Interviewer: The target is an iron-sulfur cluster assembly accessory protein from Nitrospirota.

Its sequence is: MDATTTYPVVLTGNAIKEVKRIMSDNKIAGGGLRIGVTGGGCAGFTYTLNFDNEVRSDDQTYEVEGIKVIIDMKSALYLHGTTVDYTSGLTGGGFRFINPQAKGSCGCGSSFTA

The starting antibody Fv is: VH: QVQLVQSGAEVKKPGSSVKVSCKASGYIFPFYVMHWVRQAPGQGLEWIGYIYPGGGKAEYNQKFKDKATITADESTNTAYMELSSLRSEDTAVYYCARETYVLDYWGQGTLVTVSS VL: DIQMTQSPSTLSASVGDRVTITCSASSSVRFLHWYQQKPGKAPKLLIYTASNLASGVPARFSGSGSGTEFTLTISSLQPDDFATYYCHQDDLLSFTFGQGTKVEVK

A model of the two together, with the target as the first chain:
């Protein structure tokens, strides 16, 4: 499944493992992982992950190691080329978004944080 | 089944503050953005801001930056919006709404009335 | 911010009428949604991304448009459709609603 596809967003092995753990711990069957952005002007975007049972007609979907990934058309524009990773440790765990578009091209209303 | 249940109506005097709650159930609360939207009597909908509880990030409409404070408590699956320095113009129904791409689930609304 | 202007502000109609509501944006938007609100109730998603029906929305509702002009159409108005309709844009640069269009009994 994979490395040769043109998926807009890539999940690392650590991210996949953590998503599967969350789904298992919360007994989520048949759900998908929705990856998106929410904005609010020029300050920056908030990257989001959530679990969603509904796929809408303008969503892009693909499967990675049994995880159905769902990305809406709006978010796909801003997420293209983004890698989602997960880091655990004594400082607490967290998903991280590594977006190559996050630098050098910010105009009014275009801010990325990672 | 997703539900958003808001706190009850409030009557407040000008200059005071109010804290409206929105208790979520039926989904994993920290992973979903929660918006606040208001509707003054006889008026349309106005976006206030949002919080992404898992990311610890809140963003605001510039109009409300100094008026509203949006927080969340993951242990109780509850989002809060506090409005300060209330004026009669702040009289409105305040809604919480969950986002997955669109605002797909809404609370029932909380009427805040500001009067002398 | 992008200003969203709906037309008309109020519309009187009878059951069976074809109803058309427009939403005009002050600059081009890519992602526009329609919400329905009945008196005393929270809004409900009706149409997303200009033309896609939300789950459970009857086929008599349709949406169209792009750029700065968007249209919501009810092909044959039913009693359940007397409500206020809002367009909403969320092109990630701002979040704005139209002022609403009230559809009421003629």
């Amino acid at each position: 499944m994979d490395a040769t596809t043109t998926y807009p967003v890539v999940l690392t092995g650590n991210a996949i493992k953590e998503v599967k753990r969350i789904m298992s711990d919360n007994k989520i069957a048949g759900g998908g992982l929705r990856i998106g952005v929410t904005g609010g002007g020029c300050a920056g975007f908030t990257y989001t992950l959530n679990f969603d049972n509904e796929v809408r007609s303008d969503d892009q979907t693909y499967e990675v190691e049994g995880i159905k990934v769902i990305i809406d058309m709006k978010s796909a524009l801003y997420l293209h080329g983004t890698t989602v990773d997960y880091t655990s440790g004594l400082t607490g765990g967290g998903f991280r978004f590594i977006n190559p578009q996050a630098k050098g091209s910010c105009g009014c209303g275009s801010s990325f944080t990672a | 089944q997703v539900q958003l249940v808001q706190s009850g109506a409030e009557v407040k005097k000008p200059g005071s503050s109010v804290k409206v709650s929105c208790k979520a159930s039926g989904y994993i609360f920290p992973f979903y953005v929660m918006h606040w939207v208001r509707q003054a009597p006889g008026q349309g909908l106005e976006w206030i801001g949002y919080i992404y509880p898992g990311g610890g990030k809140a963003e605001y409409n510039q109009k409300f930056k100094d008026k509203a404070t949006i927080t969340a408590d993951e242990s109780t699956n509850t989002a809060y919006m506090e409005l300060s320095s209330l004026r009669s113009e702040d009289t409105a129904v305040y809604y919480c709404a969950r986002e997955t791409y669109v605002l797909d689930y809404w609370g029932q609304g909380t009427l805040v009335t500001v009067s002398s | 911010d992008i200003q969203m202007t709906q037309s008309p502000s109020t519309l009187s109609a009878s059951v069976g009428d074809r109803v058309t509501i427009t939403c005009s944006a002050s600059s081009s938007v890519r992602f526009l949604h329609w919400y329905q609100q009945k008196p005393g109730k929270a809004p409900k998603l009706l149409i997303y991304t200009a033309s896609n029906l939300a789950s459970g929305v009857p086929a008599r509702f349709s949406g169209s448009g792009s750029g700065t002009e968007f249209t919501l159409t009810i092909s044959s108005l039913q009693p359940d459709d007397f409500a206020t309709y809002y367009c909403h844009q969320d092109d990630l640069l701002s979040f704005t609603f139209g002022q609403g269009t009230k559809v009421e009994v003629k």

Designer: Every structure and binding effect discussed here is computed, and none is measured.

Interviewer: With each chain numbered sequentially, H: marking heavy and L: light, the first step is H:Ile28Asn in CDR-H1. What happens?

Designer: The predicted effect is negative. Isoleucine rests against target Asn26, Ile28 and Phe51, while asparagine only grazes the first two. This largely hydrophobic patch probably prefers a nonpolar partner.

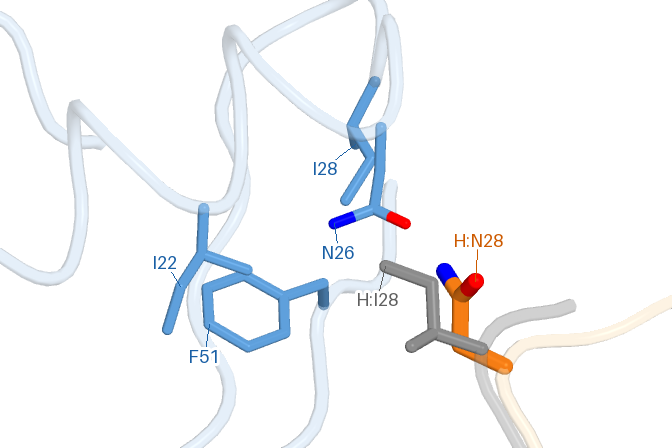
H:Ile28Asn is shown with the old side chain gray, the new one orange, and target Ile22, Asn26, Ile28 and Phe51 blue. In every panel, a dashed line is a polar contact in that particular model; a bond that most other predictions lack is treated as absent in the text.

Interviewer: What about H:Glu99Gln in CDR-H3?

Designer: It is computed to be strongly unfavorable. Glutamate hydrogen-bonds to target Thr38, and with glutamine no reliable binding arrangement emerges. The two are similar in size, which suggests that the charged carboxylate matters as an acceptor.

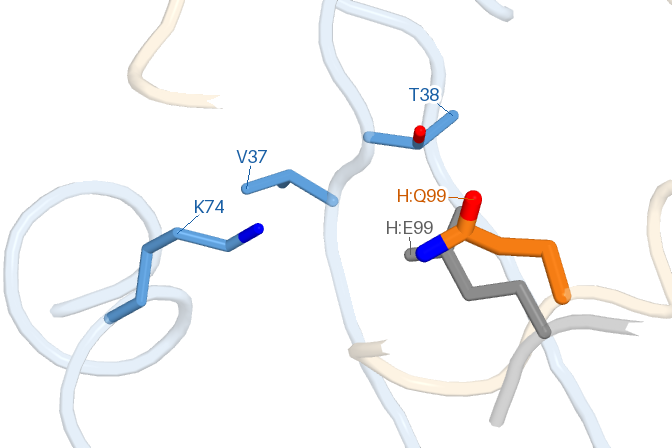
H:Glu99Gln is shown with target Val37, Thr38 and Lys74.

Interviewer: And H:Tyr101Arg with H:Val102Ala, in the same loop?

Designer: The predicted effect is large and negative. H:Tyr101 hydrogen-bonds to target Asp58 and lies against Asp72 and Lys74, while H:Val102 just brushes target Arg56. The variant cannot be placed with confidence. Losing the tyrosine is a plausible cause, but neither replacement is isolated.

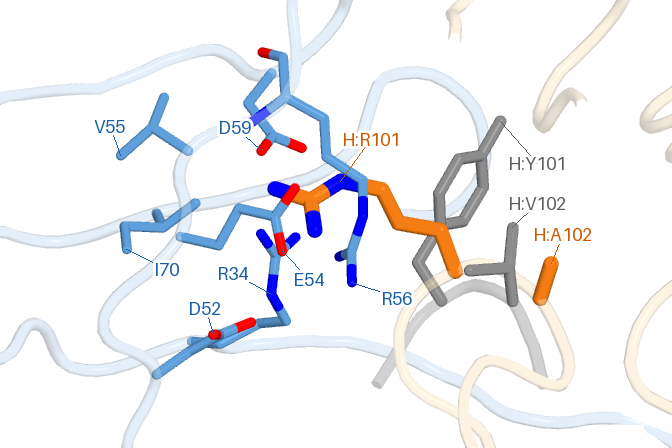
H:Tyr101Arg and H:Val102Ala are overlaid on the earlier pose, near target Arg34, Asp52 and Arg56.

Interviewer: How does H:Tyr52Phe in CDR-H2 fare?

Designer: It is computed to be highly unfavorable. Tyrosine contacts target Thr48 and hydrogen-bonds to the Leu49 backbone. The variant's pose is uncertain, but keeping a bulky ring beside that backbone without its bonding hydroxyl may be costly.

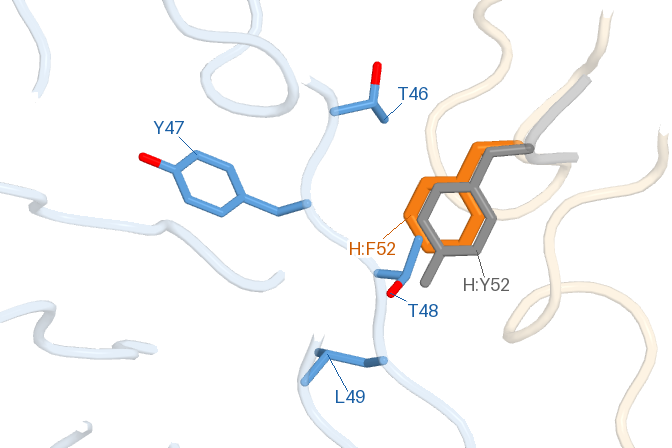
H:Tyr52Phe appears beside target Thr46, Thr48 and Leu49.

Interviewer: What about H:Tyr52Met together with H:Val102Leu?

Designer: The predicted effect is about neutral, so the starting design remains the incumbent, the best so far. Methionine only skims target Thr46, and leucine, like valine, hardly reaches target Arg56. Other contacts shift: H:Glu59 meets target Gly40, while H:Thr100 loses its hydrogen bond to target Arg56. The bond to target Leu49 thus seems dispensable here, though the contacts do not explain why this pair is tolerated when phenylalanine is not.

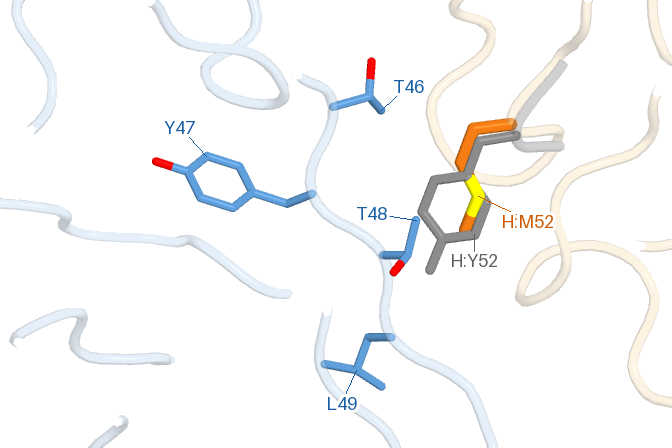
H:Tyr52Met appears beside target Thr46, Thr48 and Leu49.

Interviewer: This step pairs H:Thr100Lys in CDR-H3 with L:Phe31Tyr in CDR-L1. What follows?

Designer: A strongly negative predicted effect. In the incumbent, H:Thr100 hydrogen-bonds to target Arg56, and L:Phe31 covers target Met73, Lys74 and Leu77. Lysine might repel that arginine, but with two replacements and no dependable structure, the cause stays open.

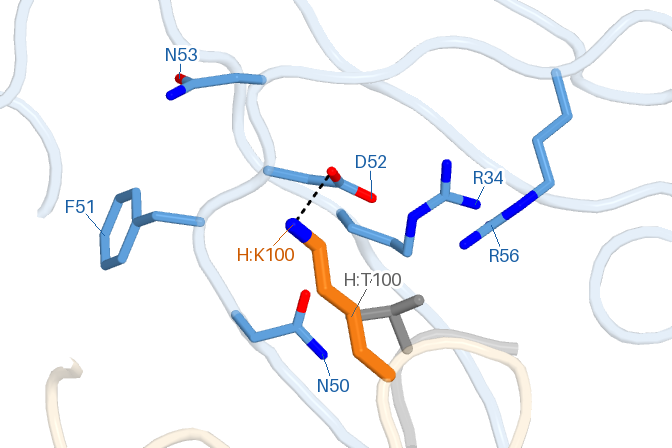
H:Thr100Lys is drawn with target Arg34, Asp52 and Arg56.

Interviewer: And the framework replacement L:Tyr48Asp?

Designer: That is computed to be unfavorable. Tyrosine lies along target Arg56 and Asp58 and hydrogen-bonds to both the backbone and side chain of Ser57. Aspartate's placement is uncertain, but it is probably too short to do the same and may repel target Asp58.

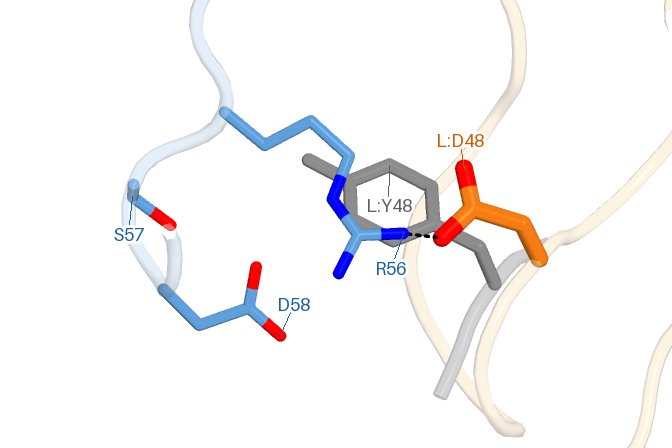
L:Tyr48Asp is shown with target Arg56, Ser57 and Asp58.

Interviewer: What do H:Tyr32Phe in CDR-H1 and H:Tyr101Trp do?

Designer: Together they are computed to be very unfavorable. H:Tyr32 touches target Asn50 and hydrogen-bonds to the Phe51 backbone, while H:Tyr101 bonds to target Asp58. Both hydroxyls disappear, and the variant has no convincing pose. Aromatic character alone seems insufficient in at least one position.

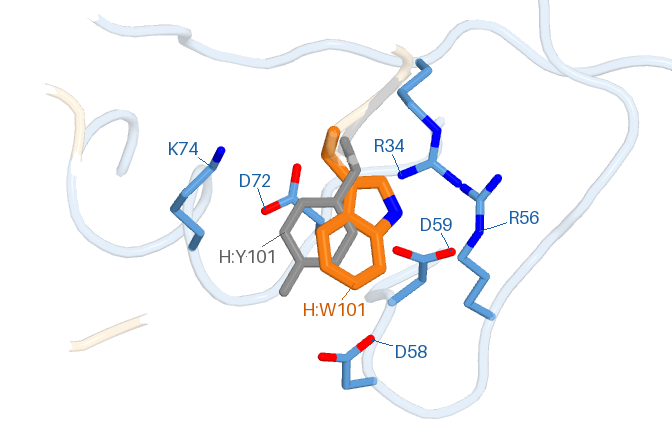
H:Tyr101Trp is drawn among target Arg56, Asp58, Asp72 and Lys74.

Interviewer: How about L:Phe31Leu with L:Leu92Gly in CDR-L3?

Designer: Their predicted effect is sharply negative. L:Leu92 nestles among target Val37, Thr38, Phe45, Lys74 and Tyr78, with a backbone hydrogen bond to Gly40. Glycine would empty that space and could loosen the loop. However, the new complex is unresolved, and the change at L:Phe31 may contribute.

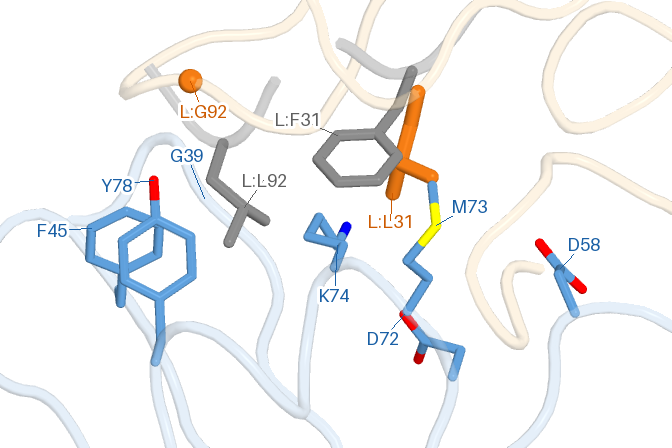
L:Leu92Gly and L:Phe31Leu appear with target Phe45, Met73, Lys74 and Tyr78.

Interviewer: And L:Phe31Glu with L:Ala54Glu in CDR-L2?

Designer: The pair is computed to be favorable, and both enter the incumbent. L:Glu31 trades phenylalanine's broader packing for a salt bridge to target Lys74 and a hydrogen bond to its backbone. L:Glu54 forms a salt bridge with target Arg56, where alanine has no steady contact, although H:Thr100 and H:Asp104 lose their bonds to that arginine. The new charge pairs apparently outweigh repulsion from nearby target Glu54, Asp58 and Asp72, but neither replacement can take sole credit.

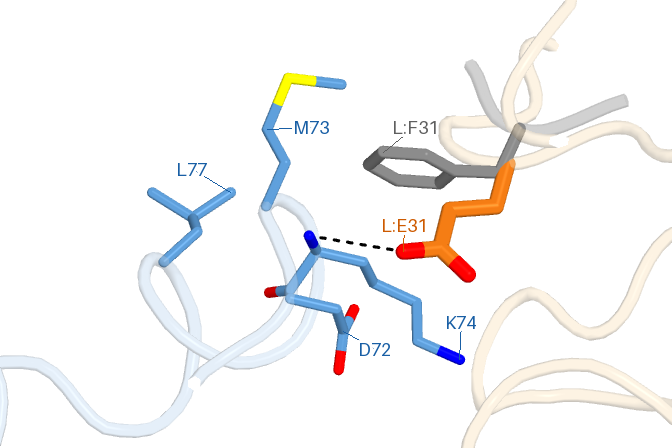
L:Phe31Glu is shown with target Asp72, Met73, Lys74 and Leu77.

Interviewer: On that incumbent, what do L:Leu92Gln and L:Phe95Leu do in CDR-L3?

Designer: They have a large negative predicted effect. L:Leu92 occupies a mostly hydrophobic site, and L:Phe95 lies against target Thr38 and Gly39. No trustworthy pose results. Added polarity at the first position or loss of the flat ring at the second could spoil the fit.

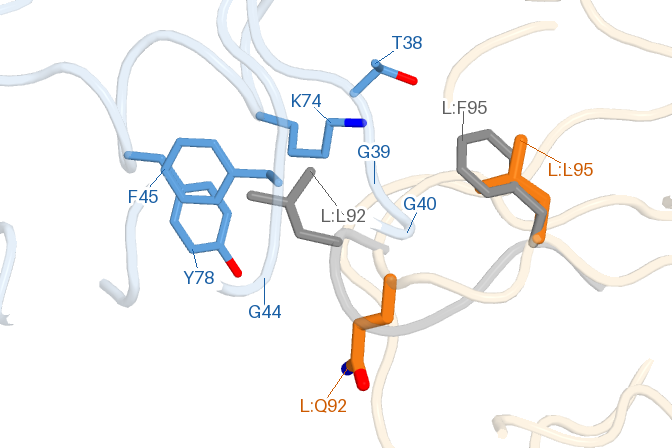
L:Leu92Gln and L:Phe95Leu are overlaid on the earlier pose, near target Thr38, Gly39, Phe45 and Tyr78.

Interviewer: What about L:Asp90Asn in the same loop?

Designer: The predicted effect is positive, and it is carried forward. The contacts do not explain this: a salt bridge and hydrogen bond to target Lys74 give way to a faint touch, and L:Leu92 loses contact with target Val37 and its bond to Gly40. Possibly, with L:Glu31 already pairing with that lysine, a second acid crowds the area with negative charge.

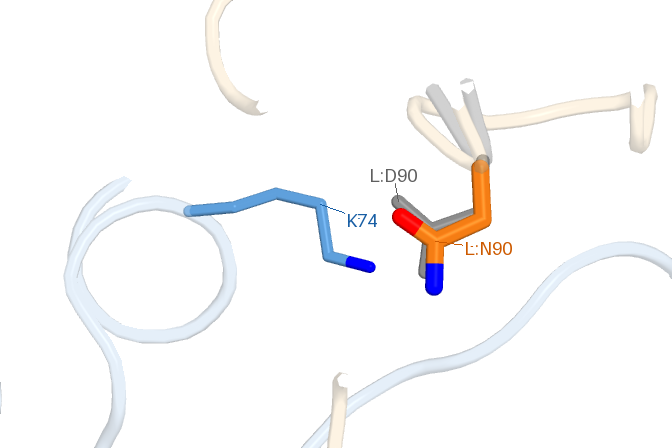
L:Asp90Asn is drawn beside target Lys74.

Interviewer: How do H:Tyr50Asn in CDR-H2 and L:Glu54Ile fare?

Designer: This step is computed to be strongly unfavorable. H:Tyr50 covers target Thr38 and Gly39, hydrogen-bonding to the Gly39 backbone and to Thr46. Asparagine probably lacks that reach, and isoleucine cannot keep the salt bridge to target Arg56. Either loss could matter, and the variant's arrangement is uncertain.

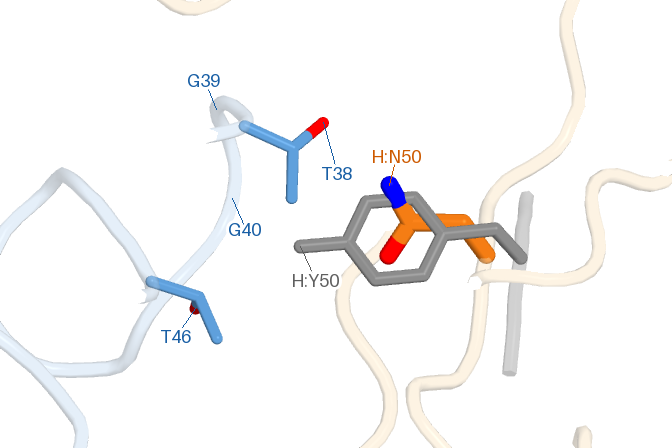
H:Tyr50Asn appears with target Thr38, Gly39, Gly40 and Thr46.

Interviewer: And H:Glu99Ile with L:Phe95Glu?

Designer: The predicted effect is very negative, with no reliable pose. Isoleucine cannot reproduce glutamate's hydrogen bond to target Thr38, and a charge replaces the ring resting on target Gly39. This fits a need for the H:Glu99 carboxylate without separately confirming it.

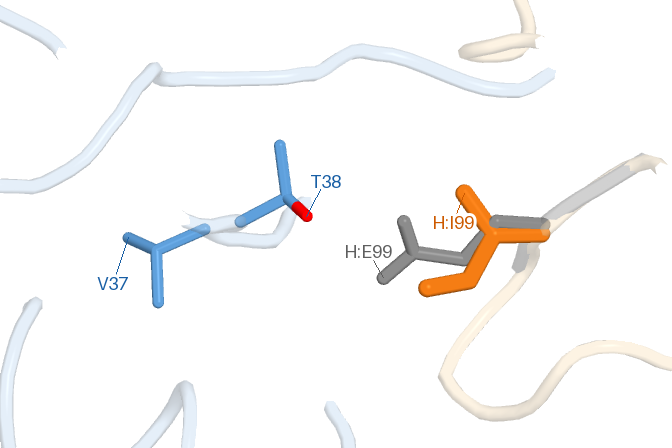
H:Glu99Ile is overlaid on the earlier pose, beside target Val37 and Thr38.

Interviewer: What comes of H:Tyr52Trp with L:Asp91Ser in CDR-L3?

Designer: The combination is computed to be highly unfavorable. H:Tyr52 now sits against target Thr48 and Phe112 while bonding to the Leu49 backbone, whereas L:Asp91 only grazes target Lys74 and Tyr78. Tryptophan may be too bulky, though without a credible pose, serine cannot be excluded as a cause.

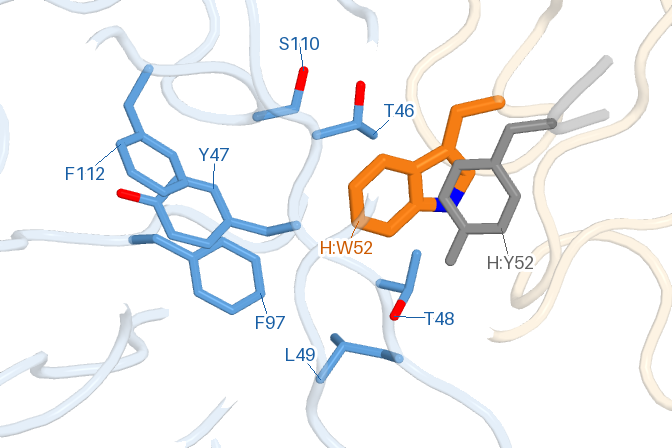
H:Tyr52Trp is shown with target Thr48, Leu49 and Phe112.

Interviewer: How about H:Ile28Leu with H:Gly54Ala in CDR-H2?

Designer: Their predicted effect is positive, so both join the incumbent. Leucine keeps the packing against target Asn26, Ile28 and Phe51. Where glycine makes only glancing contact, alanine rests on target Phe112 and forms a backbone-to-backbone hydrogen bond with Thr113. H:Tyr32 also gains contacts with target Phe51 and Asn53. A closer fit of both loops may explain the gain, which belongs to the pair.

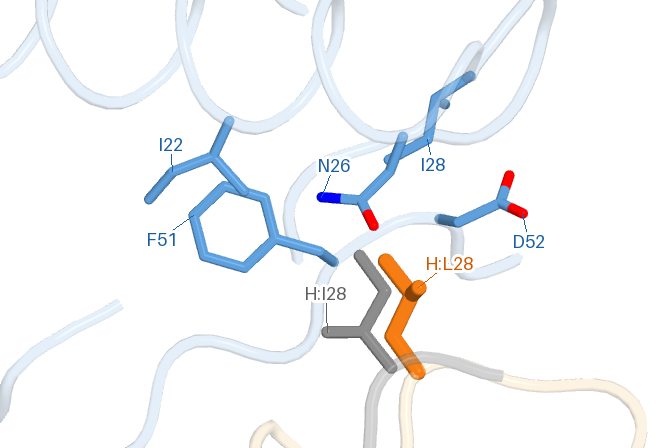
H:Ile28Leu is drawn with target Ile22, Asn26, Ile28 and Phe51.

Interviewer: What does H:Tyr32His do?

Designer: It is computed to be unfavorable. Histidine retains the contact with target Asn50 and the bond to the Phe51 backbone. It loses tyrosine's packing on target Phe51 and Asn53 and its bonds to Asn53 and the Asp52 backbone, probably because the smaller ring cannot span that stretch. H:Asp104 and L:Glu54 also end up near the like-charged target Glu54.

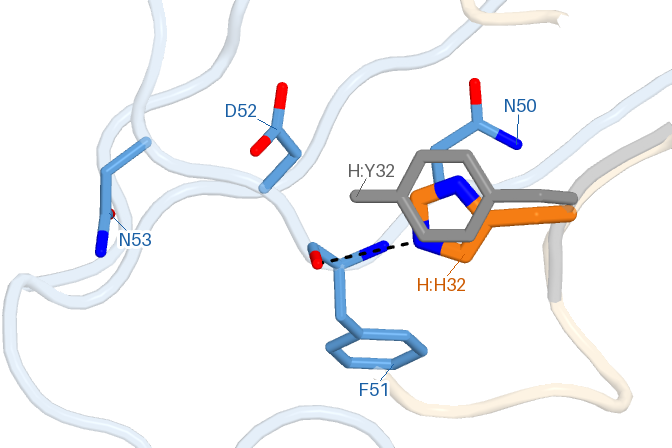
H:Tyr32His appears with target Asn50, Phe51, Asp52 and Asn53.

Interviewer: And H:Tyr50Lys with L:Leu92Phe?

Designer: The predicted effect is strongly negative. Lysine still bonds to target Thr38 and Gly39 but gives up tyrosine's contacts with Thr46. Phenylalanine occupies leucine's site and adds contact with target Lys74, while the backbone bond moves from target Gly40 to Gly39. Farther away, H:Phe31 loses target Ile22 and Ala114, and H:Tyr52 loses target Phe112. Either replacement might be shifting the whole interface.

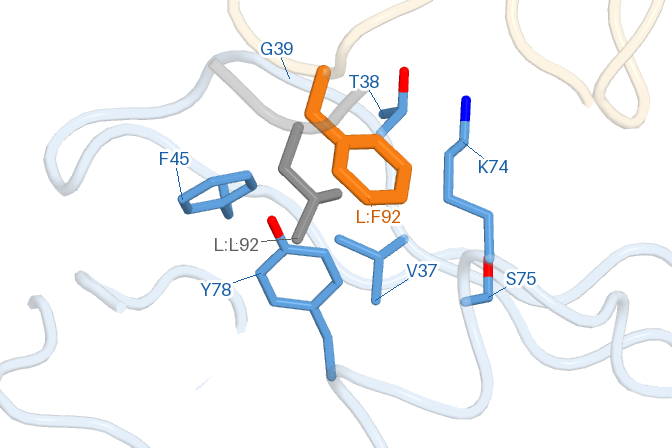
L:Leu92Phe is shown among target Val37, Thr38, Phe45, Lys74 and Tyr78.

Interviewer: Which design is best overall?

Designer: The incumbent carrying H:Ile28Leu, H:Gly54Ala, L:Phe31Glu, L:Ala54Glu and L:Asp90Asn. It is computed to be far more favorable than the start, and its interface is predicted with confidence.

Its sequence is: VH: QVQLVQSGAEVKKPGSSVKVSCKASGYLFPFYVMHWVRQAPGQGLEWIGYIYPAGGKAEYNQKFKDKATITADESTNTAYMELSSLRSEDTAVYYCARETYVLDYWGQGTLVTVSS VL: DIQMTQSPSTLSASVGDRVTITCSASSSVRELHWYQQKPGKAPKLLIYTASNLESGVPARFSGSGSGTEFTLTISSLQPDDFATYYCHQNDLLSFTFGQGTKVEVK

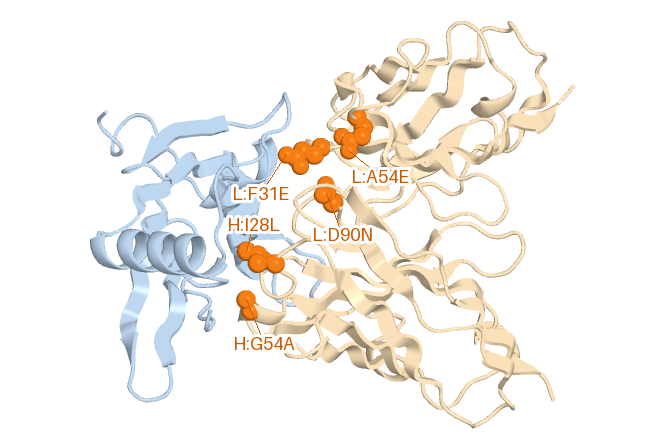
The whole final complex is shown with the target pale blue, the binder pale orange, and side chains that differ from the start as orange spheres.

Interviewer: What does this target want from a binder?

Designer: The predictions favor aliphatic side chains at two sites: leucine or isoleucine at H:28 against target Ile28 and Phe51, and leucine at L:92 among target Val37, Phe45 and Tyr78. They also favor keeping L:Phe95 over target Gly39 and Gly40. Alanine at H:54, introduced alongside H:Leu28, adds a small contact with target Phe112.

Tyrosines that both pack and hydrogen-bond carry much of the modelled interface: H:Tyr32 along target Asn50 to Asn53, H:Tyr50 at target Thr38 and Thr46, and H:Tyr101 and L:Tyr48 around target Arg56 to Asp58. H:Tyr52 suits its site too, although methionine is tolerated there together with H:Leu102.

For charge, the predictions favor glutamate at H:99 facing target Thr38, and glutamates jointly at L:31 and L:54 facing target Lys74 and Arg56. Once that pair is present, neutral asparagine is preferred to aspartate at L:90.

They argue against asparagine at H:28, glutamine at H:99, phenylalanine at H:52, and shorter side chains at H:32 or L:48. Replacing H:Tyr50, H:Tyr101, L:Leu92 or L:Phe95 also looks risky, though that evidence comes only from paired replacements.